# Mutating a nanobody against a DUF2441 protein

A methionine stands at the end of a helix in the target, a DUF2441 domain-containing protein from Paenibacillus lutimineralis, just before a loop bearing phenylalanine, proline, aspartate and tyrosine. A nanobody (VHH) is modelled against this stretch and a second helix and loop nearby. All structures and binding changes here come from computation, not measurement.

Target sequence: MNSTLNHYLITLREVVFEEVRAEMFPDYPSRQRGLWVMPMDSKPFIYWWGNLGREGKLFSVKLTGKLHRANQDFLILNTRPLNVLRENAIKYWSGDGAQNSYQAEILFEGDVEVLEEINYTVDEKL

Starting binder: DVQLQASGGGSVQAGGSLRLSCVASQNISSNHPMGWYRQVPGSQRERVALIFKDELYYAGSVEGRFTISRDNAKNSIYLQMNNLKPEDSAVYYCRAHVPGGYWGQGTQVTVSS

Predicted complex (target, then binder):
């Protein structure tokens, strides 16, 4: 990481996103306390697991808590005015454009019960 | 669980107007955002308008033409759509941002040129 600017932009984004959540969407999971989860059989999971190099172990889990499906494109870092960042936060929390599985993330906050280890094979061409 | 029912769609020529209604099965505080979303086949469901307390938010493509409003006594929100354009054709859905809130069945809006 060679960008102090990126660090401050990420920090600012996360502060603004939590402020909007706490004010307008308090029943939604916090990005500061949450985990990102995915259905096992989705294309985003296959893509994401491949990008991690398929290292570590996979587990199926039972989730009890809060879920939010959001378009991750609204997380984009830029130097535009703060009102644009607030607008993106409202779009993120309102679920604008979140149906595309390659653009969506699922944020979870709550209790996780690990059920079993999963052996998963990804046929990914480089 | 909160159920939402959207209605008021239909066919109209360009330049016309429609008013959509959305009724919630339970009282929803103005401290919870409610909104209108639309979806064209093959596209994502996009936020058109959102109301939170006295704050109103619109997609840029509809600002100045659409007005969201809330009637707490009737557990309802409305979308007044004026100067409709063919690109406004979509299925319109309402959403309440509360625990257990659901997407209701949408209402079709068709704008012919």
């Amino acid at each position: 990481m060679n960008s102090t600017l990126n660090h401050y932009l990420i920090t600012l984004r996360e502060v603004v996103f939590e402020e909007v959540r706490a004010e307008m969407f308090p029943d939604y999971p916090s990005r500061q306390r949450g985990l990102w989860v995915m259905p096992m059989d989705s294309k985003p999971f296959i893509y994401w697991w491949g990008n991690l190099g398929r290292e570590g172990k996979l587990f199926s889990v039972k989730l009890t808590g809060k879920l939010h499906r959001a378009n991750q494109d609204f997380l984009i870092l830029n130097t535009r005015p703060l009102n644009v960042l607030r607008e993106n936060a409202i779009k993120y929390w309102s679920g604008d454009g979140a149906q595309n599985s390659y653009q969506a993330e699922i944020l979870f906050e709550g209790d996780v019960e690990v059920l079993e280890e999963i052996n998963y094979t990804v046929d990914e061409k480089l | 669980d909160v159920q939402l029912q959207a209605s008021g769609g239909g066919s109209v020529q360009a330049g016309g107007s429609l008013r959509l209604s959305c009724v919630a099965s339970q009282n929803i505080s103005s401290n919870h955002p409610m909104g209108w979303y639309r979806q064209v086949p093959g596209s994502q469901r996009e936020r058109v308008a959102l109301i939170f307390k006295d704050e109103l938010y619109y997609a840029g493509s509809v600002e100045g033409r659409f007005t969201i409003s809330r009637d707490n006594a009737k557990n309802s929100i409305y979308l007044q759509m004026n100067n409709l354009k063919p690109e406004d054709s979509a299925v319109y859905y309402c959403r309440a941002h509360v625990p257990g809130g659901y997407w209701g069945q949408g209402t079709q809006v068709t704008v012919s040129s």

Residues are numbered sequentially along each chain, not by an antibody scheme. Every mutation is in the binder, and each mutant is made from and compared with the parent, the best design so far.

1. The binder's Y57, in CDR2, hydrogen-bonds to the target's R86 and rests against its I90. Is the Y57->F mutant predicted to outperform the parent at binding? No, it underperforms and is set aside. The ring still meets I90, but without a hydroxyl it cannot bond to R86, which probably explains the loss.

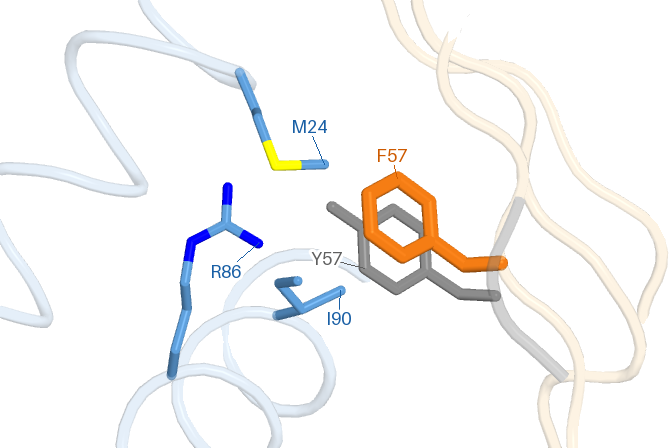
Y57->F beside the target's M24, R86 and I90, with the old side chain gray, the new one orange and target residues blue. Only one of the repeated predictions is pictured each time, with dashes for its possible hydrogen bonds; the text goes by what most predictions agree on, which may be fewer bonds.

2. R95, in CDR3, only grazes the target's Y28. True or false: R95->L is expected to cost the binder some binding. False; it gains predicted binding and becomes the parent. L95 makes no lasting contact with the target, and the binder's E55 loses a salt bridge to the target's R86, so the contacts do not explain the gain.

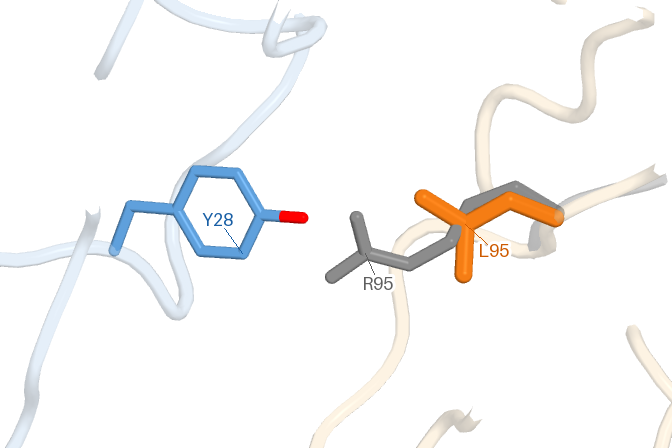
R95->L with the target's Y28.

3. L50, in CDR2, lies against the target's S94. How does the L50->V mutant bind compared with the parent? It is predicted to bind far more weakly, with no reliable placement on the target. Valine is shorter and branches closer to the backbone, so it may fail to fill the space that leucine occupies. L50 stays.

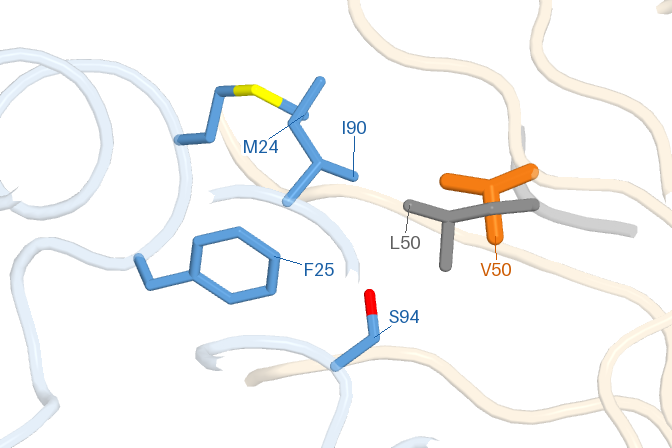
L50->V among the target's M24, F25, I90 and S94.

4. S30, in CDR1, has no persistent contact with the target. What is the expected affinity change for S30->P? None to speak of, and the parent stands. P30 also stays clear of the target. Proline restricts the backbone, but that seems to matter little at this spot outside the interface.

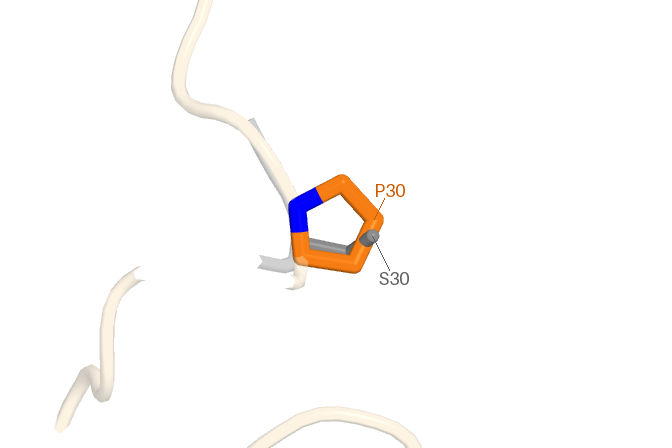
S30->P, with no target residue near enough to draw.

5. D54, in CDR2, makes no regular target contact, while P99, in CDR3, leans on the target's D27. Should D54->T/P99->G outperform the parent at binding? No, it is predicted to underperform badly and is dropped. T54 makes no regular contact either, and the backbone of G99 hydrogen-bonds to D27. The binder shifts, gaining salt bridges from its R47 and E55 to the target's D96 and R86, while its Q44 and R45 lose hold of the target's G97. The shift may be what costs it, but this mutant cannot assign that to either mutation.

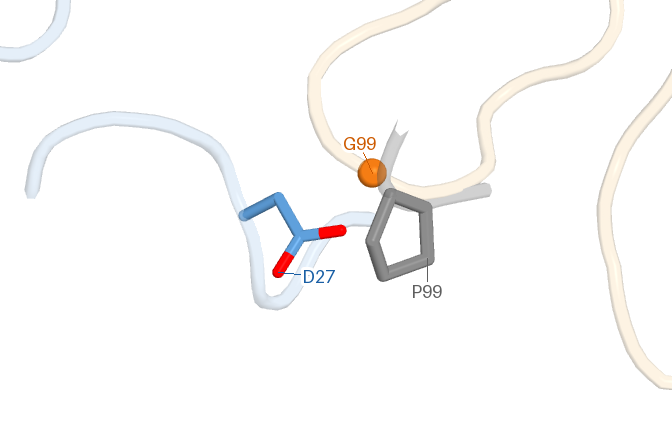
P99->G at the target's D27, with the old binder laid onto the new pose.

6. P33, in CDR1, nestles against the target's M24 and F25. True or false: P33->F is predicted to cost binding. True, a great deal is lost, and P33 stays. No dependable complex emerges. An aromatic ring is chemically suited to these nonpolar neighbours, so the likelier trouble is its bulk or the loss of proline's hold on the loop.

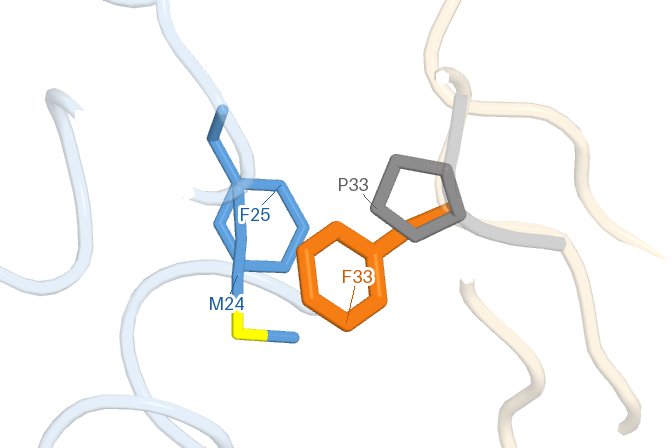
P33->F near the target's M24 and F25, with the mutant laid onto the parent's pose.

7. L50 contacts the target's S94, and P99 its D27. How does L50->I/P99->R bind relative to the parent? Far more weakly, by prediction, and it is discarded. Its position is too uncertain to show whether arginine pairs with D27. Isoleucine branches near the backbone as valine does, which may spoil the fit at 50, though R99 could share the blame.

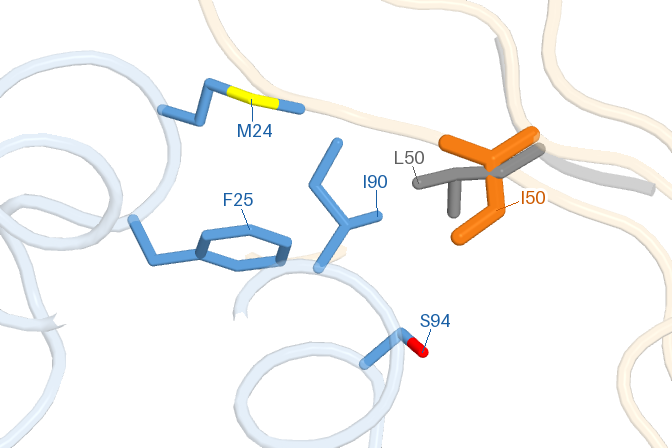
L50->I among the target's M24, F25, I90 and S94.

8. The parent's P33 sits on the target's M24 and F25. What affinity change is expected for P33->K? A large decrease, so the parent remains. The mutant finds no convincing position. Lysine brings a charge to a nonpolar patch, but since uncharged phenylalanine also fares badly, size or loop shape is the likelier common cause.

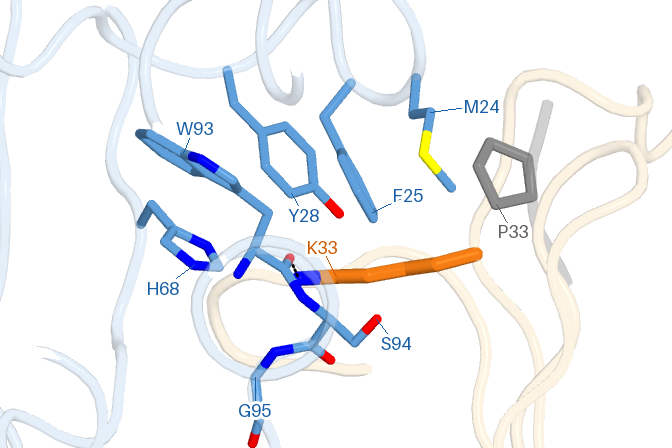
P33->K with the target's M24, F25, Y28, H68, W93, S94 and G95.

9. P33 and F52, the latter in CDR2, both touch the target's M24, and also its F25 and E23 respectively; P99 touches its D27. Is P33->L/F52->M/P99->L predicted to outperform the parent? No, it falls far short and is not kept. No trustworthy arrangement is found. Three rings give way to flexible chains, so preserving nonpolar character apparently is not enough, although the individual effects cannot be separated.

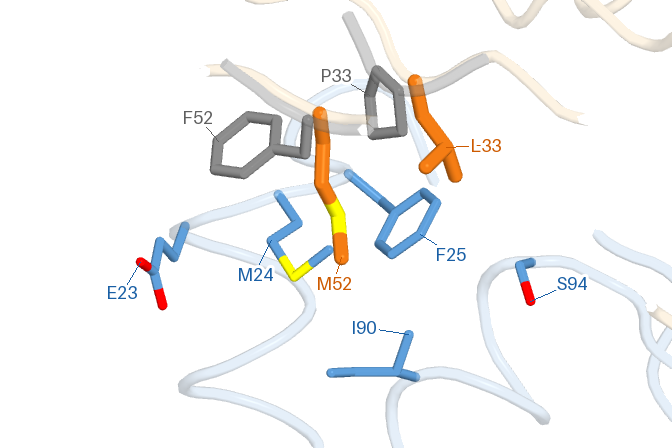
P33->L/F52->M near the target's E23, M24, F25, I90 and S94, with the mutant laid onto the parent's pose.

10. N31, in CDR1, brushes the target's M24, and L50 meets its S94. True or false: N31->W/L50->Y is expected to cost binding. True, the predicted loss is large, and neither mutation is kept. The binder has no clear placement. Two big aromatic side chains may crowd the interface, but either or both could be responsible.

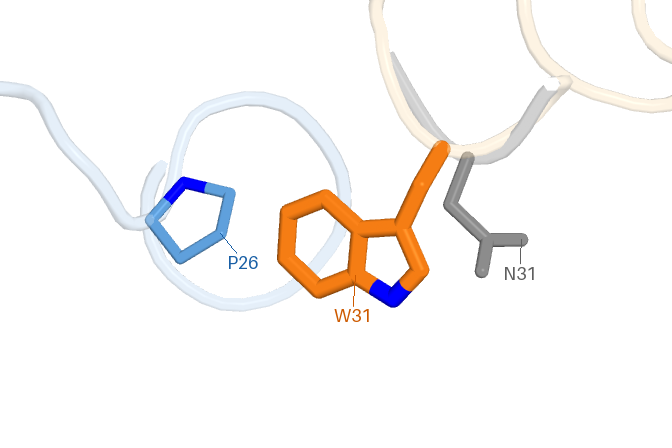
N31->W near the target's P26, with the mutant laid onto the parent's pose.

11. With L50 resting on the target's S94 in the parent, how does L50->W bind by comparison? It is predicted to bind much more weakly, and leucine stays. The modelled complex is unreliable. Since both smaller valine and larger tryptophan do poorly as single mutations, this position seems to need a close match in shape.

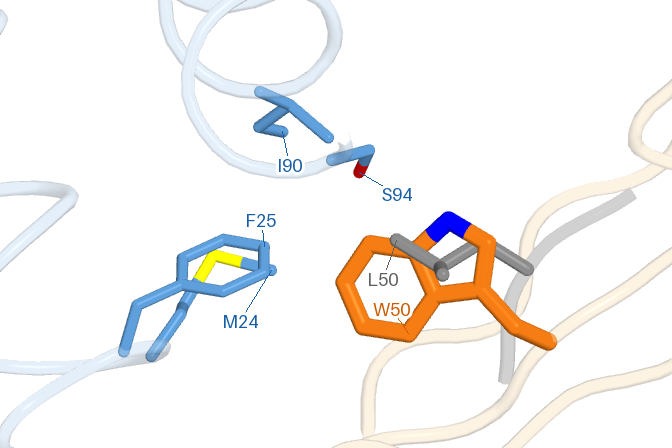
L50->W among the target's M24, F25, I90 and S94.

12. H97, in CDR3, touches the target's F25, Y28 and S94 and hydrogen-bonds to Y28. P33 covers the target's M24 and F25, and L50 adjoins its S94. What is the expected affinity change for P33->F/L50->F/H97->M? A steep decrease, with no credible docking, so the parent holds. Methionine cannot reproduce histidine's hydrogen bonding, but P33->F is already very damaging alone, so little is learned about the other two mutations.

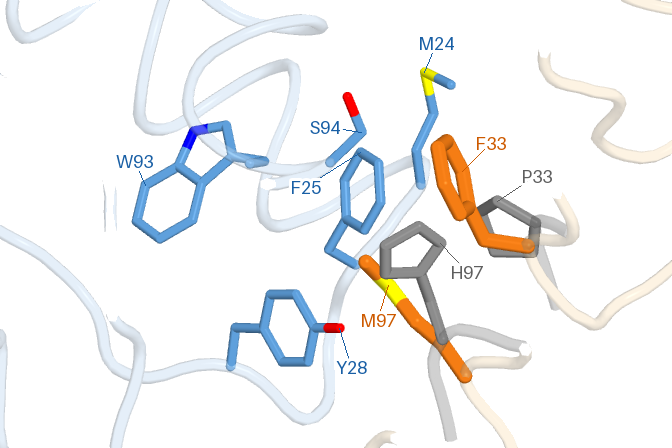
P33->F/H97->M near the target's M24, F25, Y28, W93 and S94, with the mutant laid onto the parent's pose.

13. In this parent P33, F52 and Y57 all touch the target's M24. Between them they also reach its E23, F25 and I90, and Y57 bonds to its R86. Is P33->L/F52->M/Y57->F expected to bind better than the parent? No, it does far worse and is dropped. Its placement is unresolved. Y57->F alone cost less in the starting design, which suggests that the shapes at 33 and 52 account for much of this loss.

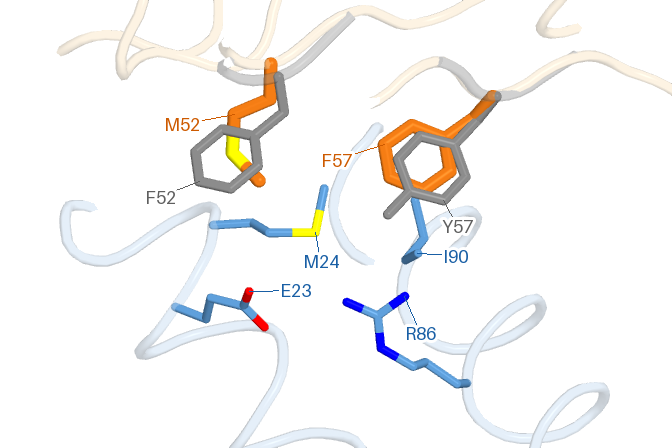
F52->M/Y57->F near the target's E23, M24, R86 and I90, with the mutant laid onto the parent's pose.

14. F52 lies across the target's E23 and M24, while H97 contacts its F25, Y28 and S94. True or false: F52->W/H97->E is predicted to cost binding. True, and heavily, so both original residues stay. The mutant does not settle convincingly on the target. Tryptophan may be too large, and glutamate puts a negative charge beside aromatic rings in a generally acidic region, but neither is tested alone.

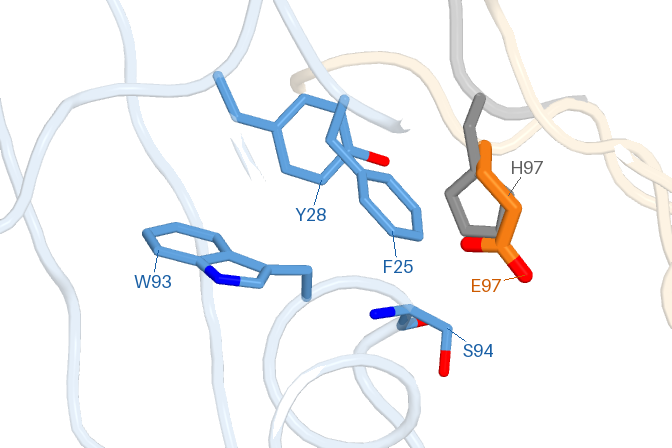
H97->E with the target's F25, Y28, W93 and S94.

15. Y57 spans the target's M24 and I90 and bonds to its R86. How does Y57->V bind compared with the parent? Far more weakly in the prediction, and it is rejected. No well-defined complex results. Phenylalanine removes only the hydroxyl, whereas valine also removes the ring, so the greater loss suggests that the ring's reach across M24 and I90 matters.

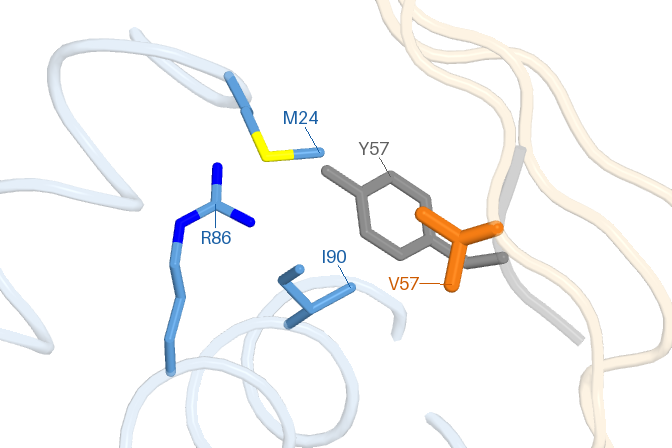
Y57->V beside the target's M24, R86 and I90.

16. H32, in CDR1, has only slight contact with the target's D27 in this parent, and P99 rests on the same aspartate. What is the expected affinity change for H32->Y/P99->G? An increase, making this the new parent. Y32 lies against the target's P26 and D27, and the backbone of G99 hydrogen-bonds to D27. The binder's G42 gains a backbone hydrogen bond to the target's N100, while its Q44 and Y57 lose contacts with the target's G97 and M24 respectively. Fuller engagement of P26 and D27 plausibly helps, though neither mutation can take sole credit. Glycine is evidently tolerated at 99, so the loss in mutant 5 probably involves D54->T.

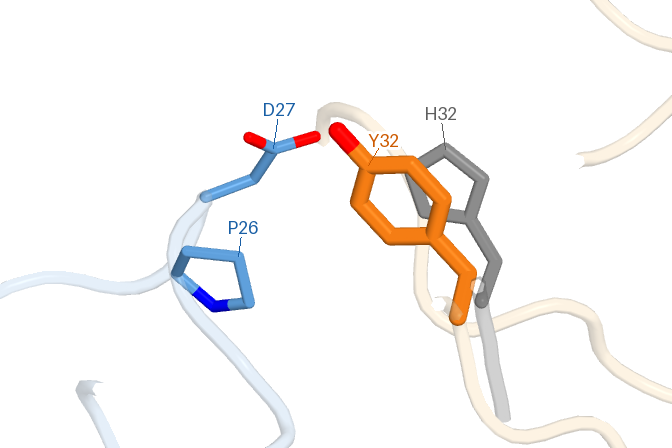
H32->Y with the target's P26 and D27.

17. Y32 touches the target's P26 and D27. E55, in CDR2, pairs with the target's R86 here but sits near its like-charged E23, and G100, in CDR3, skims its Y28. Is Y32->R/E55->R/G100->P predicted to outperform the parent? Yes, and it takes over as the parent. R32 keeps contact with P26 and forms a salt bridge with D27, R55 forms one with E23, and P100 still only skims Y28. The binder's Y57 regains the target's M24 but loses its bond to R86, and the binder's G42 lets go of the target's N100. Matching two acids with arginines likely outweighs these losses, and proline may stiffen CDR3, but the three effects are not separated.

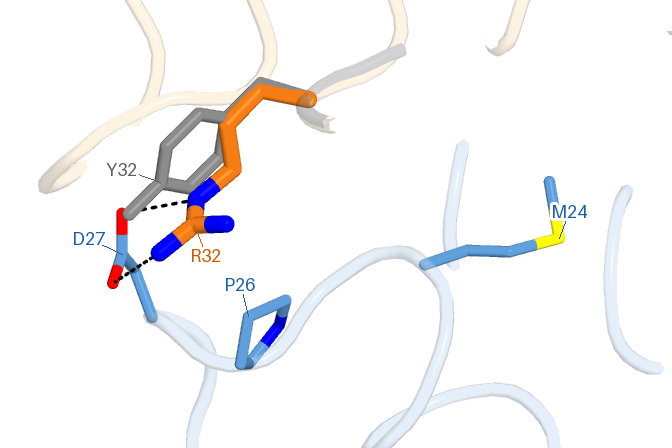
Y32->R with the target's M24, P26 and D27.

18. P33 meets the target's M24 and F25, G99 bonds through its backbone to the target's D27, and P100 lightly touches its Y28. True or false: P33->A/G99->K/P100->G is expected to cost binding. True, predicted binding falls and the parent stays. A33 keeps F25 but loses M24. K99 retains the backbone bond and lies against D27 without forming a salt bridge, and G100 has no lasting contact. The gap at M24 or looser loops may explain the decline. Still, the complex stays defined, as it does with none of the larger replacements at 33.

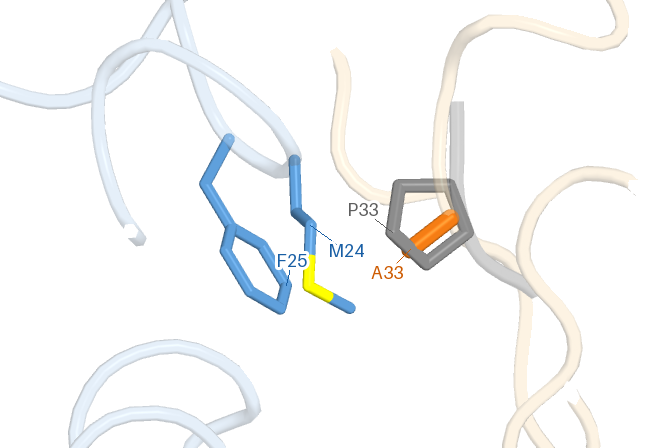
P33->A with the target's M24 and F25.

19. Y57 now rests on the target's M24 and I90, and G101, in CDR3, just reaches its Y28. How does Y57->R/G101->W bind compared with the parent? It is predicted to bind far more weakly and is not kept. Its placement is again uncertain. Arginine trades a ring on nonpolar side chains for a positive charge near the target's R86, and tryptophan may crowd CDR3; either could be the cause.

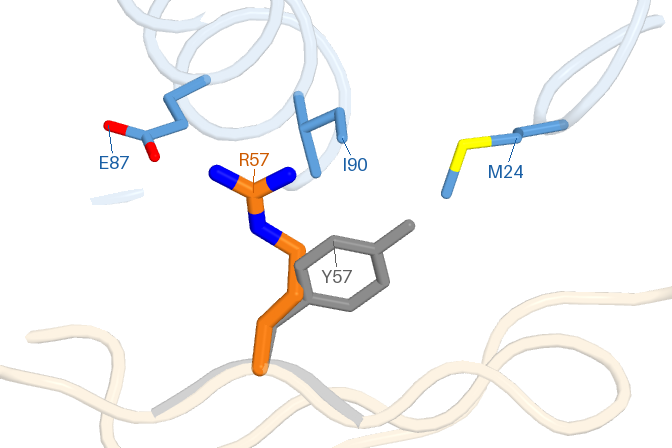
Y57->R near the target's M24, E87 and I90, with the mutant laid onto the parent's pose.

The best design overall is mutant 17, which carries H32->R/E55->R/R95->L/P99->G/G100->P relative to the start. It is predicted to bind far better than the starting nanobody, and its interface is modelled with confidence.

Final binder: DVQLQASGGGSVQAGGSLRLSCVASQNISSNRPMGWYRQVPGSQRERVALIFKDRLYYAGSVEGRFTISRDNAKNSIYLQMNNLKPEDSAVYYCLAHVGPGYWGQGTQVTVSS

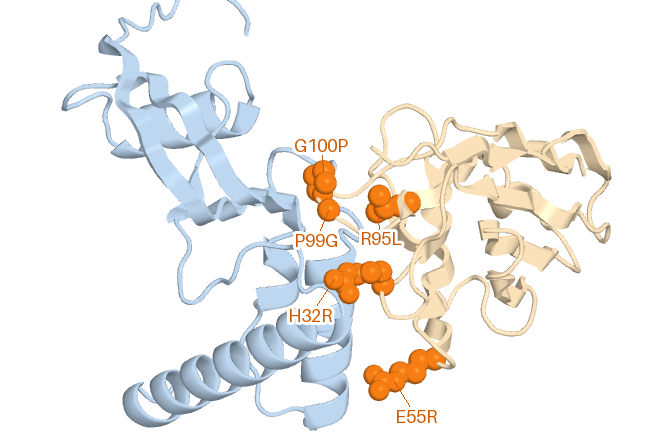
The whole final complex, with the target pale blue, the binder pale orange and side chains that differ from the start as orange spheres.

Against this target, the predictions favor a closely fitted core. The binder's P33, F52 and Y57 gather around the target's M24, its L50 meets the target's S94, and its H97 lies against the target's F25 and Y28, hydrogen-bonding to the latter. The evidence is firmest for a compact proline at 33, leucine at 50 and an aromatic ring, preferably tyrosine, at 57. F52 and H97 are changed only alongside other residues, so keeping them is prudent rather than proven. The framework's Y37, Q44, R45 and R47 hold the target's stretch from S94 to N100 and are never mutated.

Around that core, the predictions favor arginines at 32 and 55 facing the target's D27 and E23, and a backbone hydrogen bond from 99 to D27, all gained through combined mutations. Leucine at 95 is also favored, for reasons the contacts leave open. They disfavor bulk or charge at 33, resizing the side chain at 50, removing the ring at 57 and, less certainly, threonine at 54.